The target is a PadR family transcriptional regulator from an Actinomycetes bacterium, and the sequence shown may cover only one domain. Its binding site is a largely helical surface bordered by strands and loops, which an 81-residue minibinder approaches with its third and fourth helices. All structures and binding effects described here are model predictions, and experiments might show otherwise.

Target sequence: MAGAIFGREIIVSVRDAILGVLTLGPTYGHQILFELETRLPHRASINPGQVYSTIARLAASSHIRPAGIAPDKLPRYELTAIGRDAAQKWLAGEDVPVVRSWDDLMDVVLLSCSLPGSDPSRLFERLRSHDRVETDAGEISKVGVAQTLTKRAEEIHHAAVSSWLTDVEASIHSGGFPAHGLRENRPGRGRRPSAGARPSD

Starting binder sequence: MSEKEKKIQEAVDEAMEVLIDRGAFEEDGEGEFTEEEIEELREILEDNPIAAEFVRFAVYEKGLDPEEVRKQLIDILKDSQ

Here is the predicted structure of the unmutated complex.
Amino acid sequence: MAGAIFGREIIVSVRDAILGVLTLGPTYGHQILFELETRLPHRASINPGQVYSTIARLAASSHIRPAGIAPDKLPRYELTAIGRDAAQKWLAGEDVPVVRSWDDLMDVVLLSCSLPGSDPSRLFERLRSHDRVETDAGEISKVGVAQTLTKRAEEIHHAAVSSWLTDVEASIHSGGFPAHGLRENRPGRGRRPSAGARPSD
Amino acid sequence: MSEKEKKIQEAVDEAMEVLIDRGAFEEDGEGEFTEEEIEELREILEDNPIAAEFVRFAVYEKGLDPEEVRKQLIDILKDSQ
């Protein structure tokens, strides 16, 4: 089921999530994809081509730049000052539109909380500070049933978000949701070594 | 279609032929790409490092949908402009 509820669908912020991963340090495209998949389990089918094409656009817009070669000979990318500023704003909930989709909310919350050195308390303050729509002009006799049900759906959604954020905070405080860096023993980029491939033919 | 788009389409078509011939889209593919084949793909893709990395990913994941890989490769090359 699509996550859009009211208004424009907020497209998965692959751009912002990639920038967030790169705050961990320079890395390469496959590692970025792996980090997104493991940190954002609600995104079970992240499109690999979307990740690579977004990296291309971020490089073209000077948000990232080449950063040399990883020990396994893969090209790495690193944040520029522009890219770091954009990542930090997004991770803190700045420049994030009112989040209506569960998938988009989980993107920023789960990623931000999974990064060591991040302070998600600003993000949580912003997400909790959204004002509710007042209903003092919403007498039943003056509004249609559809409007009433719409306001009720919004109230239910906001209450669910608040409850979920409480669960996330509890998990962090109990140590059940630890932050972590780039995975150092990730599966290799290549096939298993094949000693016979070249000389045998 | 612009001259740039035609060049991209031609490069992608050539890269896809190499990938298909080497079994990149078979789920149980048993072949490996040699360093020479990887260099050939890099040259076809005009030394675009992002596209080259995506192609390596497609080789190692096996069983990807070739229609999707073609489309994604085109997007990567267009977005690298």
């Amino acid at each position: 089921m699509a996550g859009a509820i009211f208004g424009r669908e907020i497209i998965v912020s692959v751009r912002d999530a990639i920038l967030g991963v790169l705050t961990l340090g320079p890395t390469y495209g496959h590692q970025i994809l792996f980090e997104l998949e493991t940190r954002l389990p609600h995104r079970a089918s992240i499109n690999p081509g979307q990740v690579y094409s977004t990296i291309a656009r971020l490089a073209a817009s000077s948000h990232i730049r080449p950063a040399g070669i990883a020990p396994d000979k893969l090209p790495r990318y690193e944040l520029t000052a522009i890219g770091r500023d954009a990542a930090q704003k997004w991770l803190a909930g700045e420049d994030v539109p009112v989040v209506r989709s569960w998938d988009d909310l989980m993107d920023v919350v789960l990623l931000s909380c999974s990064l060591p050195g991040s302070d998600p308390s600003r993000l949580f303050e912003r997400l909790r500070s959204h004002d509710r729509v007042e209903t003092d002009a919403g007498e039943i006799s003056k509004v249609g049933v559809a409007q009433t049900l719409t306001k009720r759906a919004e109230e239910i959604h906001h209450a669910a978000v608040s409850s979920w954020l409480t669960d996330v905070e509890a998990s962090i405080h109990s140590g059940g949701f630890p932050a972590h860096g780039l995975r150092e023993n990730r599966p290799g980029r290549g096939r298993r070594p094949s000693a016979g491939a070249r000389p045998s033919d | 279609m612009s001259e740039k788009e035609k060049k991209i389409q031609e490069a992608v078509d050539e890269a896809m032929e190499v990938l298909i011939d080497r079994g990149a889209f078979e789920e149980d593919g048993e072949g490996e790409f040699t360093e020479e084949e990887i260099e050939e793909l890099r040259e076809i893709l005009e030394d675009n490092p992002i596209a080259a990395e995506f192609v390596r990913f497609a080789v190692y994941e096996k069983g990807l949908d070739p229609e999707e890989v073609r489309k994604q490769l085109i997007d990567i090359l267009k977005d690298s402009q």

At the outset, binder helix 3 lies across target Tyr52 and reaches target His30, while helix 4 meets target Gly49, Ser53 and Arg57. Every edit is to the binder, and each design is built from and compared with the incumbent, the best design so far.

## Design 1: position 33

The edit p.Phe33Val shrinks a loop residue that has no lasting contact with the target. Predicted affinity is essentially unchanged, and the starting design remains the incumbent. Valine makes no lasting contact either, so the ring probably contributes little in this pose.

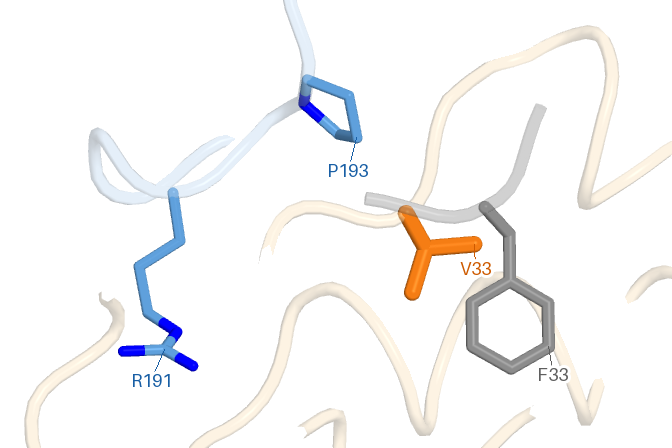
The p.Phe33Val site near target Arg191 and Pro193, with the old side chain gray, the new one orange and target residues blue, as in all close-ups. Only one of the repeated predictions is pictured each time, with dashes for its possible hydrogen bonds; the description keeps to bonds found in a majority of the models.

## Design 2: position 60

In helix 3, p.Tyr60Arg replaces a ring resting against target Arg189, Gly190 and Arg191. The design ranks level with the incumbent and is not retained. Arginine only grazes target His30 and residues 187–190, and binder Phe54 loses target Gly49. The tyrosine's contacts appear dispensable.

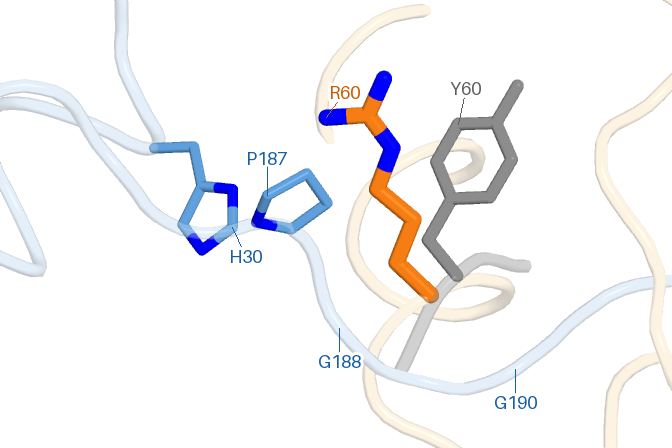
Overlay of p.Tyr60Arg beside target His30, Pro187, Gly188 and Gly190.

## Design 3: helices 2 and 4

This design combines p.Glu36Leu, p.Glu68Phe, p.Gln72Leu and p.Ser80Gly. Binder Glu36, in helix 2, is unengaged. In helix 4, Glu68 grazes target Asn47, Gln72 hydrogen-bonds to Asn47 and touches target Gly49, and Ser80 brushes target Ala56.

Predicted affinity falls sharply, and no reliable binding arrangement emerges. Leucine cannot reproduce the glutamine's hydrogen bond, and glycine tends to loosen helices, but neither can be singled out as the cause.

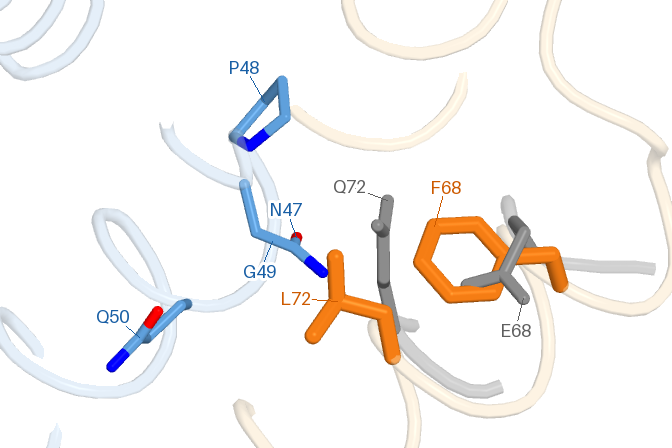
Edits p.Gln72Leu and p.Glu68Phe, placed on the incumbent's pose near target Asn47, Pro48, Gly49 and Gln50.

## Design 4: positions 32 and 80

Here p.Glu32Tyr alters an unengaged loop residue, and p.Ser80Asp adds charge where helix 4 brushes target Ala56. The design ranks lower, with its placement uncertain, and is set aside. The sparse original contacts do not explain the decline.

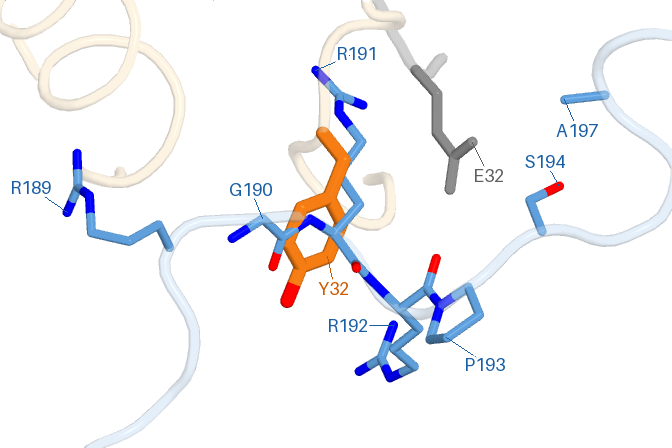
Edit p.Glu32Tyr, placed on the incumbent's pose near target residues 189–194.

## Design 5: helix 3 and outlying positions

The edits are p.Glu32Gln, p.Glu53Gln, p.Phe57Tyr and p.Ser80Glu. In helix 3, Glu53 touches target Tyr28, Gly29 and Tyr52 and hydrogen-bonds to the backbone of target Gly29 and His30. Binder Phe57 lies against target His30, Leu33 and Pro48, while Glu32 is free and Ser80 brushes target Ala56.

Predicted affinity holds roughly steady, so the incumbent stays. The binder nevertheless adopts a different pose. Its Gln53 touches target Ala56, its Tyr57 covers target Tyr52, Ile55, Ala56 and Tyr77, and both hydrogen-bond to Tyr77. Binder Gln32 and Glu80 are unengaged. The new contacts apparently compensate for the old ones.

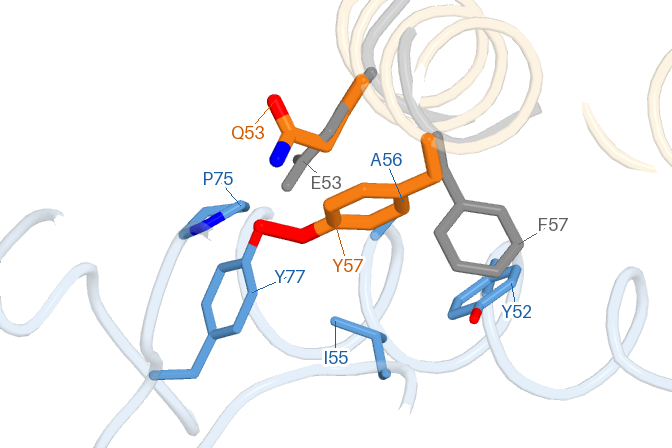
Overlay of p.Phe57Tyr and p.Glu53Gln with target Tyr52, Ile55, Ala56, Pro75 and Tyr77.

## Design 6: position 35

The edit p.Glu35Asp shortens an acidic side chain in helix 2 that has no persistent partner. Predicted affinity rises greatly, and this design becomes the incumbent.

The pose shifts, and Asp35 forms a salt bridge with target Arg189, despite lying near the like charge of target Asp72. Binder Glu32 also meets Arg189, and Phe33 forms a backbone-to-backbone hydrogen bond with it, while binder Tyr60 lets it go. Binder Glu53 gains a hydrogen bond to target Tyr52. The shorter, less flexible side chain may hold its charge where the arginine can reach it, although the benefit could also come from the broader repositioning.

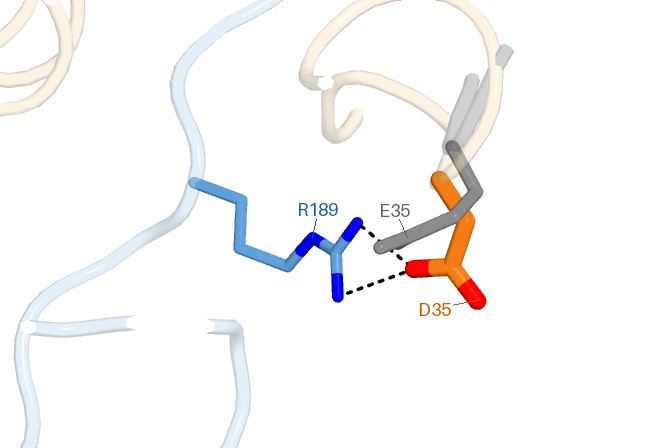
Overlay of p.Glu35Asp beside target Arg189.

## Design 7: positions 32 and 50

The edit p.Glu32Lys reverses a loop charge beside target Arg189. With it, p.Ile50Gln changes a helix 3 residue nestled among target Tyr52, Ile55, Ala56 and Tyr77. The design ranks far lower and is dropped.

Gln50 keeps much the same neighbors and hydrogen-bonds to target Tyr77, but the pose moves. Lys32 is unengaged, and binder Phe33 and Asp35 lose their bonds to target Arg189. Repulsion between lysine and arginine, or a polar amide on a hydrophobic patch, could each account for the loss.

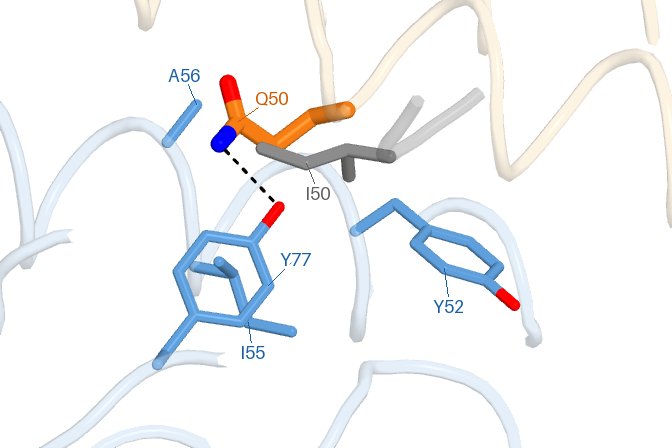
Edit p.Ile50Gln among target Tyr52, Ile55, Ala56 and Tyr77.

## Design 8: positions 32, 50, 53 and 72

This design carries p.Glu32Ile, p.Ile50Val, p.Glu53Asp and p.Gln72Asp. Binder Glu32 touches target Arg189, and Ile50 occupies the patch beside target Ile55. Binder Glu53 hydrogen-bonds to target Gly29, His30 and Tyr52 and touches target Tyr28 and Leu74. Binder Gln72 now bonds to the backbone of target Gly49. Predicted affinity is higher, and all four edits pass into the new incumbent.

Val50 preserves the isoleucine's contacts. Asp53 keeps the Gly29 backbone bond, lies against target Tyr52, Pro75 and Tyr77, and hydrogen-bonds to Tyr77. Binder Asp72 touches target Gly49 and forms a salt bridge with target Arg8, while Ile32 is unengaged. Elsewhere, binder Arg56 reaches target Leu74 and Phe57 reaches target Tyr52. Binder Phe33 loses its backbone bond, Phe54 leaves target Pro48, and Asp35 is no longer close to target Asp72. Shorter side chains may let helix 3 seat better, but individual contributions are unresolved.

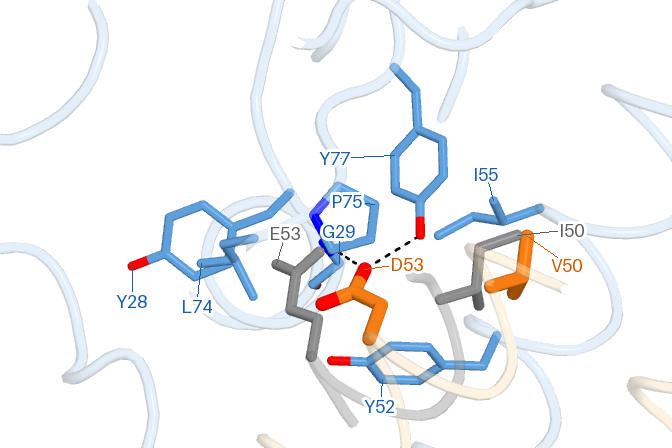
Edits p.Glu53Asp and p.Ile50Val with target Gly29, Tyr52, Ile55, Pro75 and Tyr77.

## Design 9: loop positions and position 76

The loop edits p.Ala24Asp, p.Gly31Met and p.Phe33Trp accompany p.Ile76Lys in helix 4. Binder Ala24 and Gly31 are unengaged, Phe33 skims target Arg191 and Arg192, and Ile76 rests on target Tyr52 and Ser53.

Predicted affinity drops steeply, leaving no dependable pose. Burying a charge in place of Ile76 is a plausible cost, though the loop edits could also disturb the binder's fold.

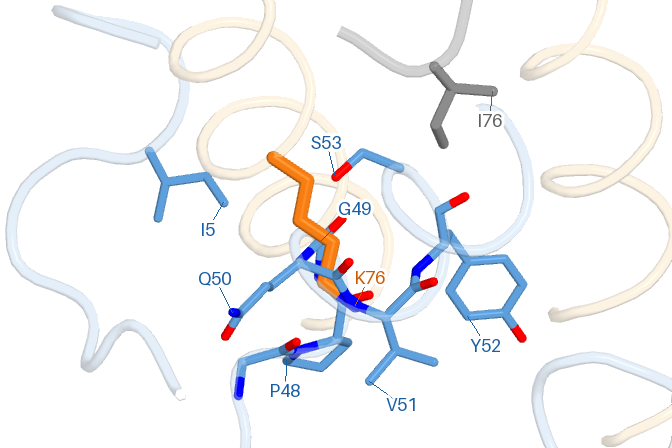
Edit p.Ile76Lys, placed on the incumbent's pose near target Gly49, Tyr52 and Ser53.

## Design 10: positions 34, 56, 80 and 81

The edits are p.Thr34Val, p.Arg56Lys, p.Ser80Ala and p.Gln81Asn. Binder Thr34 is a free loop residue, and Arg56 in helix 3 touches target Leu74. At the binder's end, Ser80 brushes target Ala56 and Ala60, and Gln81 brushes the latter.

Conservative as these edits look, the design ranks much lower. Lys56 still meets target Leu74, Val34 stays free, Ala80 and Asn81 touch only lightly, and binder Lys62 gains target Arg192. These small differences leave the drop unexplained.

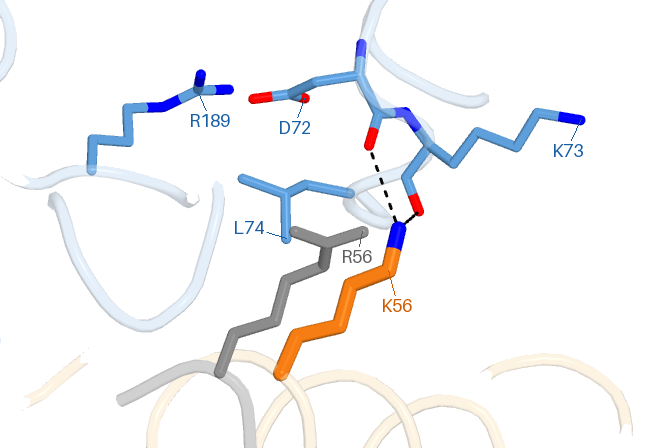
Edit p.Arg56Lys near target Asp72, Lys73, Leu74 and Arg189.

## Design 11: position 24 and helix 3

Alongside p.Ala24Gly, at a free loop position, come p.Val50Thr, p.Asp53Ile and p.Phe57Leu. Binder Val50 fills the hydrophobic patch, Asp53 bonds to target Gly29 and Tyr77, and Phe57 spans target His30, Leu33, Pro48 and Tyr52.

Predicted affinity is far lower, and the binder cannot be placed reliably. The edits add a hydroxyl to the patch, remove a hydrogen-bonding carboxylate and discard a broad ring, any of which could undermine helix 3's fit.

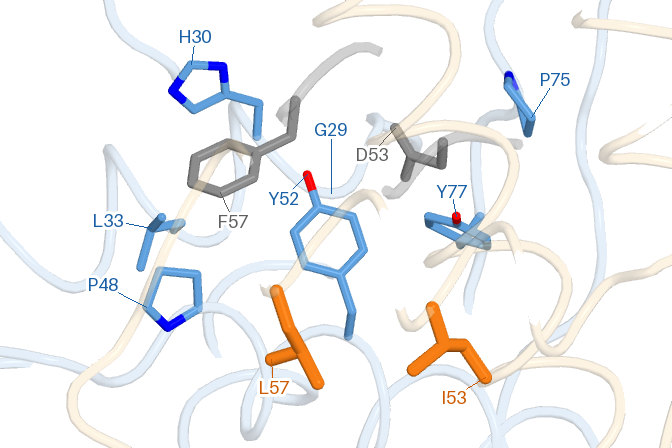
Edits p.Asp53Ile and p.Phe57Leu, placed on the incumbent's pose near target Gly29, His30, Tyr52 and Tyr77.

## Design 12: positions 49 and 54

Both p.Pro49Ile and p.Phe54Tyr lie in helix 3, where Pro49 touches target Pro75 and Phe54 touches target Tyr52. The design ranks higher and takes over as the incumbent.

Ile49 contacts target Pro66, Tyr54 stays against target Tyr52, and binder Arg56 loses target Leu74. Isoleucine may extend the hydrophobic contact toward the target's strands while tyrosine preserves the ring interaction, but the edits are not tested separately.

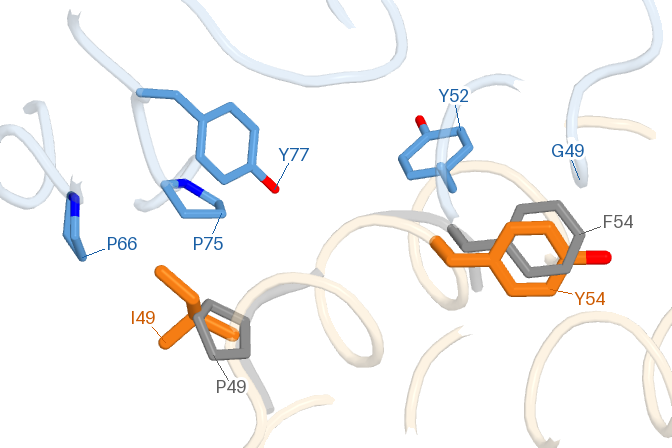
Edits p.Pro49Ile and p.Phe54Tyr with target Tyr52, Pro66 and Pro75.

## Design 13: positions 27, 50, 62 and 76

Here p.Glu27Lys and p.Lys62Phe change unengaged loop residues. They join p.Val50Pro, in the hydrophobic patch, and p.Ile76Met, against target Tyr52 and Ser53. A large fall in predicted affinity leaves the incumbent in place.

The pose shifts, and Pro50 keeps target Ile55 and Ala56 but loses Tyr52 and Tyr77. Binder Asp53 loses its bond to target Gly29 and its packing against Tyr77, Tyr60 leaves target His30, and Tyr54 gains target Gly49. Met76 retains the old contacts, Phe62 skims target Arg191 and Arg192, and Lys27 is free. Proline's constrained backbone may reposition helix 3.

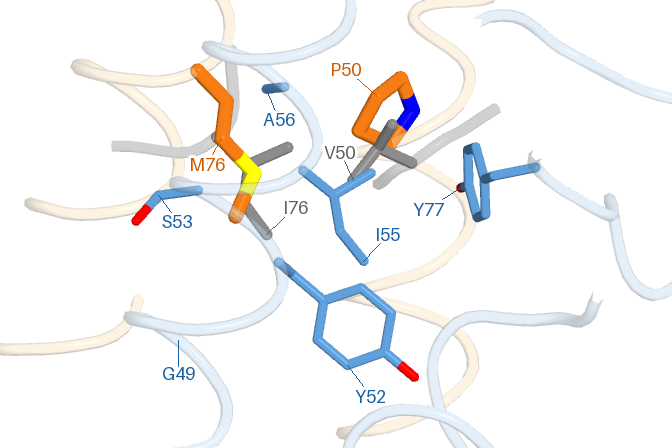
Edits p.Val50Pro and p.Ile76Met with target Tyr52, Ser53, Ile55, Ala56 and Tyr77.

## Design 14: positions 28, 32, 57 and 60

The edits p.Asp28Glu and p.Ile32Leu affect free loop residues, while p.Phe57Asp and p.Tyr60Leu replace helix 3 rings. Binder Phe57 covers target His30, Leu33, Pro48 and Tyr52, and Tyr60 meets target His30, Pro187 and Gly188.

The design ranks far below the incumbent and has no well-defined pose. A small, charged residue on the largely nonpolar surface under Phe57 is the likeliest cause, though it is not isolated.

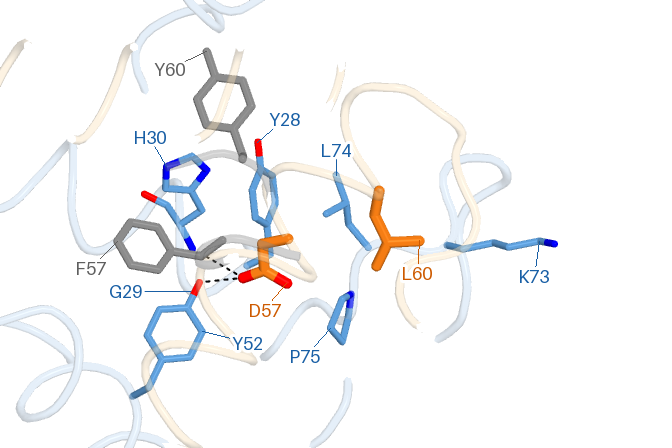
Edits p.Phe57Asp and p.Tyr60Leu near target Tyr28, Gly29, His30 and Tyr52.

## Design 15: positions 27, 50, 54 and 80

This design combines p.Glu27Tyr, p.Val50Phe, p.Tyr54Leu and p.Ser80Met. Binder Glu27 is free, Val50 sits in the patch, Tyr54 leans on target Tyr52, and Ser80 brushes target Ala56 and Ala60.

Predicted affinity falls a long way, and the model settles on no clear arrangement. Phenylalanine may be too bulky for a space that suits valine and isoleucine, and losing the ring at 54 may add to the cost.

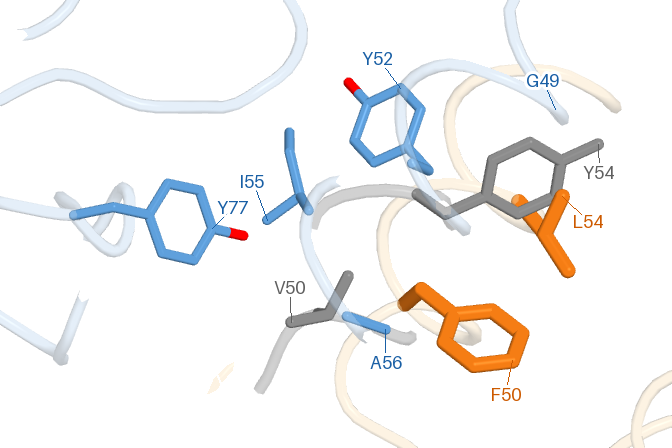
Edits p.Val50Phe and p.Tyr54Leu, placed on the incumbent's pose near target Tyr52, Ile55, Ala56 and Tyr77.

## Design 16: positions 60, 62, 68 and 81

The edits are p.Tyr60Ser, p.Lys62Tyr, p.Glu68His and p.Gln81Ile. Binder Tyr60 touches target His30, Pro187 and Gly188, Lys62 and Glu68 are unengaged, and Gln81 brushes target Ala60. The design ranks about even with the incumbent, which stays.

Ser60 merely grazes target His30, Arg189 and Gly190, while Tyr62 meets target Arg191. His68 is free, and Ile81 still brushes target Ala60. These positions seem tolerant, although the new tyrosine could be offsetting the lost one.

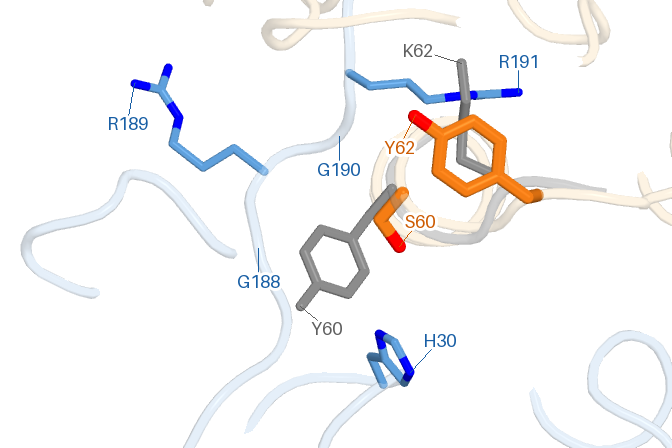
Overlay of p.Tyr60Ser and p.Lys62Tyr near target His30 and residues 188–191.

## Design 17: position 60

The edit p.Tyr60Phe removes the hydroxyl from the ring touching target His30, Pro187 and Gly188. Predicted affinity shows no clear change, and the edit is not kept. Phe60 makes the same contacts, suggesting that the hydroxyl matters little. Binder Ile32 gains target Gly190 and Arg191, and Glu37 forms a salt bridge with target Arg192, without evident benefit.

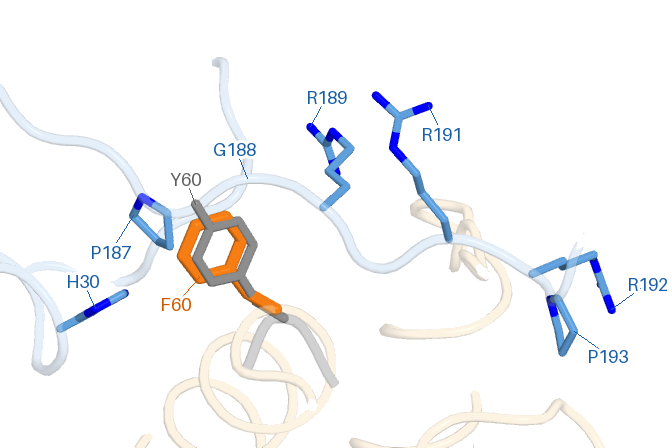
Edit p.Tyr60Phe beside target His30, Pro187 and Gly188.

## The resulting binder

Design 12 is the best overall, with a confidently modelled interface and a predicted affinity far above that of the start. It carries p.Glu32Ile, p.Glu35Asp, p.Pro49Ile, p.Ile50Val, p.Glu53Asp, p.Phe54Tyr and p.Gln72Asp.

Final binder sequence: MSEKEKKIQEAVDEAMEVLIDRGAFEEDGEGIFTDEEIEELREILEDNIVAADYVRFAVYEKGLDPEEVRKDLIDILKDSQ

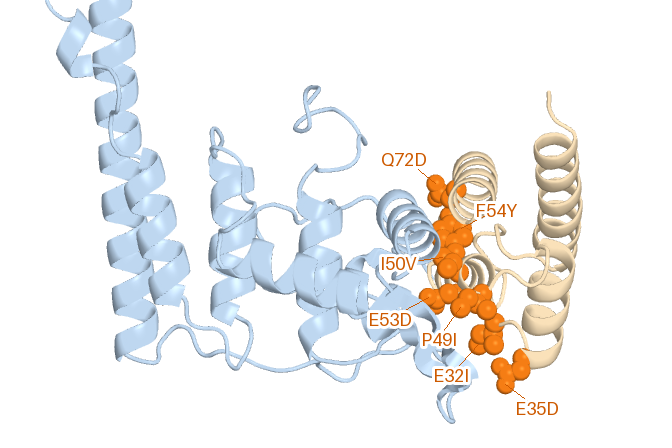
The whole final complex, with the target pale blue, the binder pale orange and side chains that differ from the start as orange spheres.

## What the predictions favor

The predictions favor a binder whose helix 3 gathers around target Tyr52. Binder position 50 suits valine or isoleucine against target Ile55, Ala56 and Tyr77, and position 49 suits isoleucine beside target Pro66. At 53, a short acid bonds to the target's Gly29 backbone and Tyr77. Aromatic rings at 54 and 57 meet target Tyr52, with Phe57 also covering target His30, Leu33 and Pro48.

On binder helix 4, the favored design holds Ile76 against target Tyr52 and Ser53, Asp72 beside target Gly49, and Asp79 in a salt bridge with target Arg57. Aspartate at binder position 35 gives the only large predicted gain from a single edit, although its salt bridge to target Arg189, like that of binder Asp72 to target Arg8, is not among the final interface contacts. Binder position 60 tolerates varied side chains.

The predictions argue against polar, bulky or proline residues at binder position 50, a hydrophobic residue at 53, loss of the rings at 54 or 57, and a charge at 76. Each of these warnings rests on designs with several edits, so it is an inference about the individual position.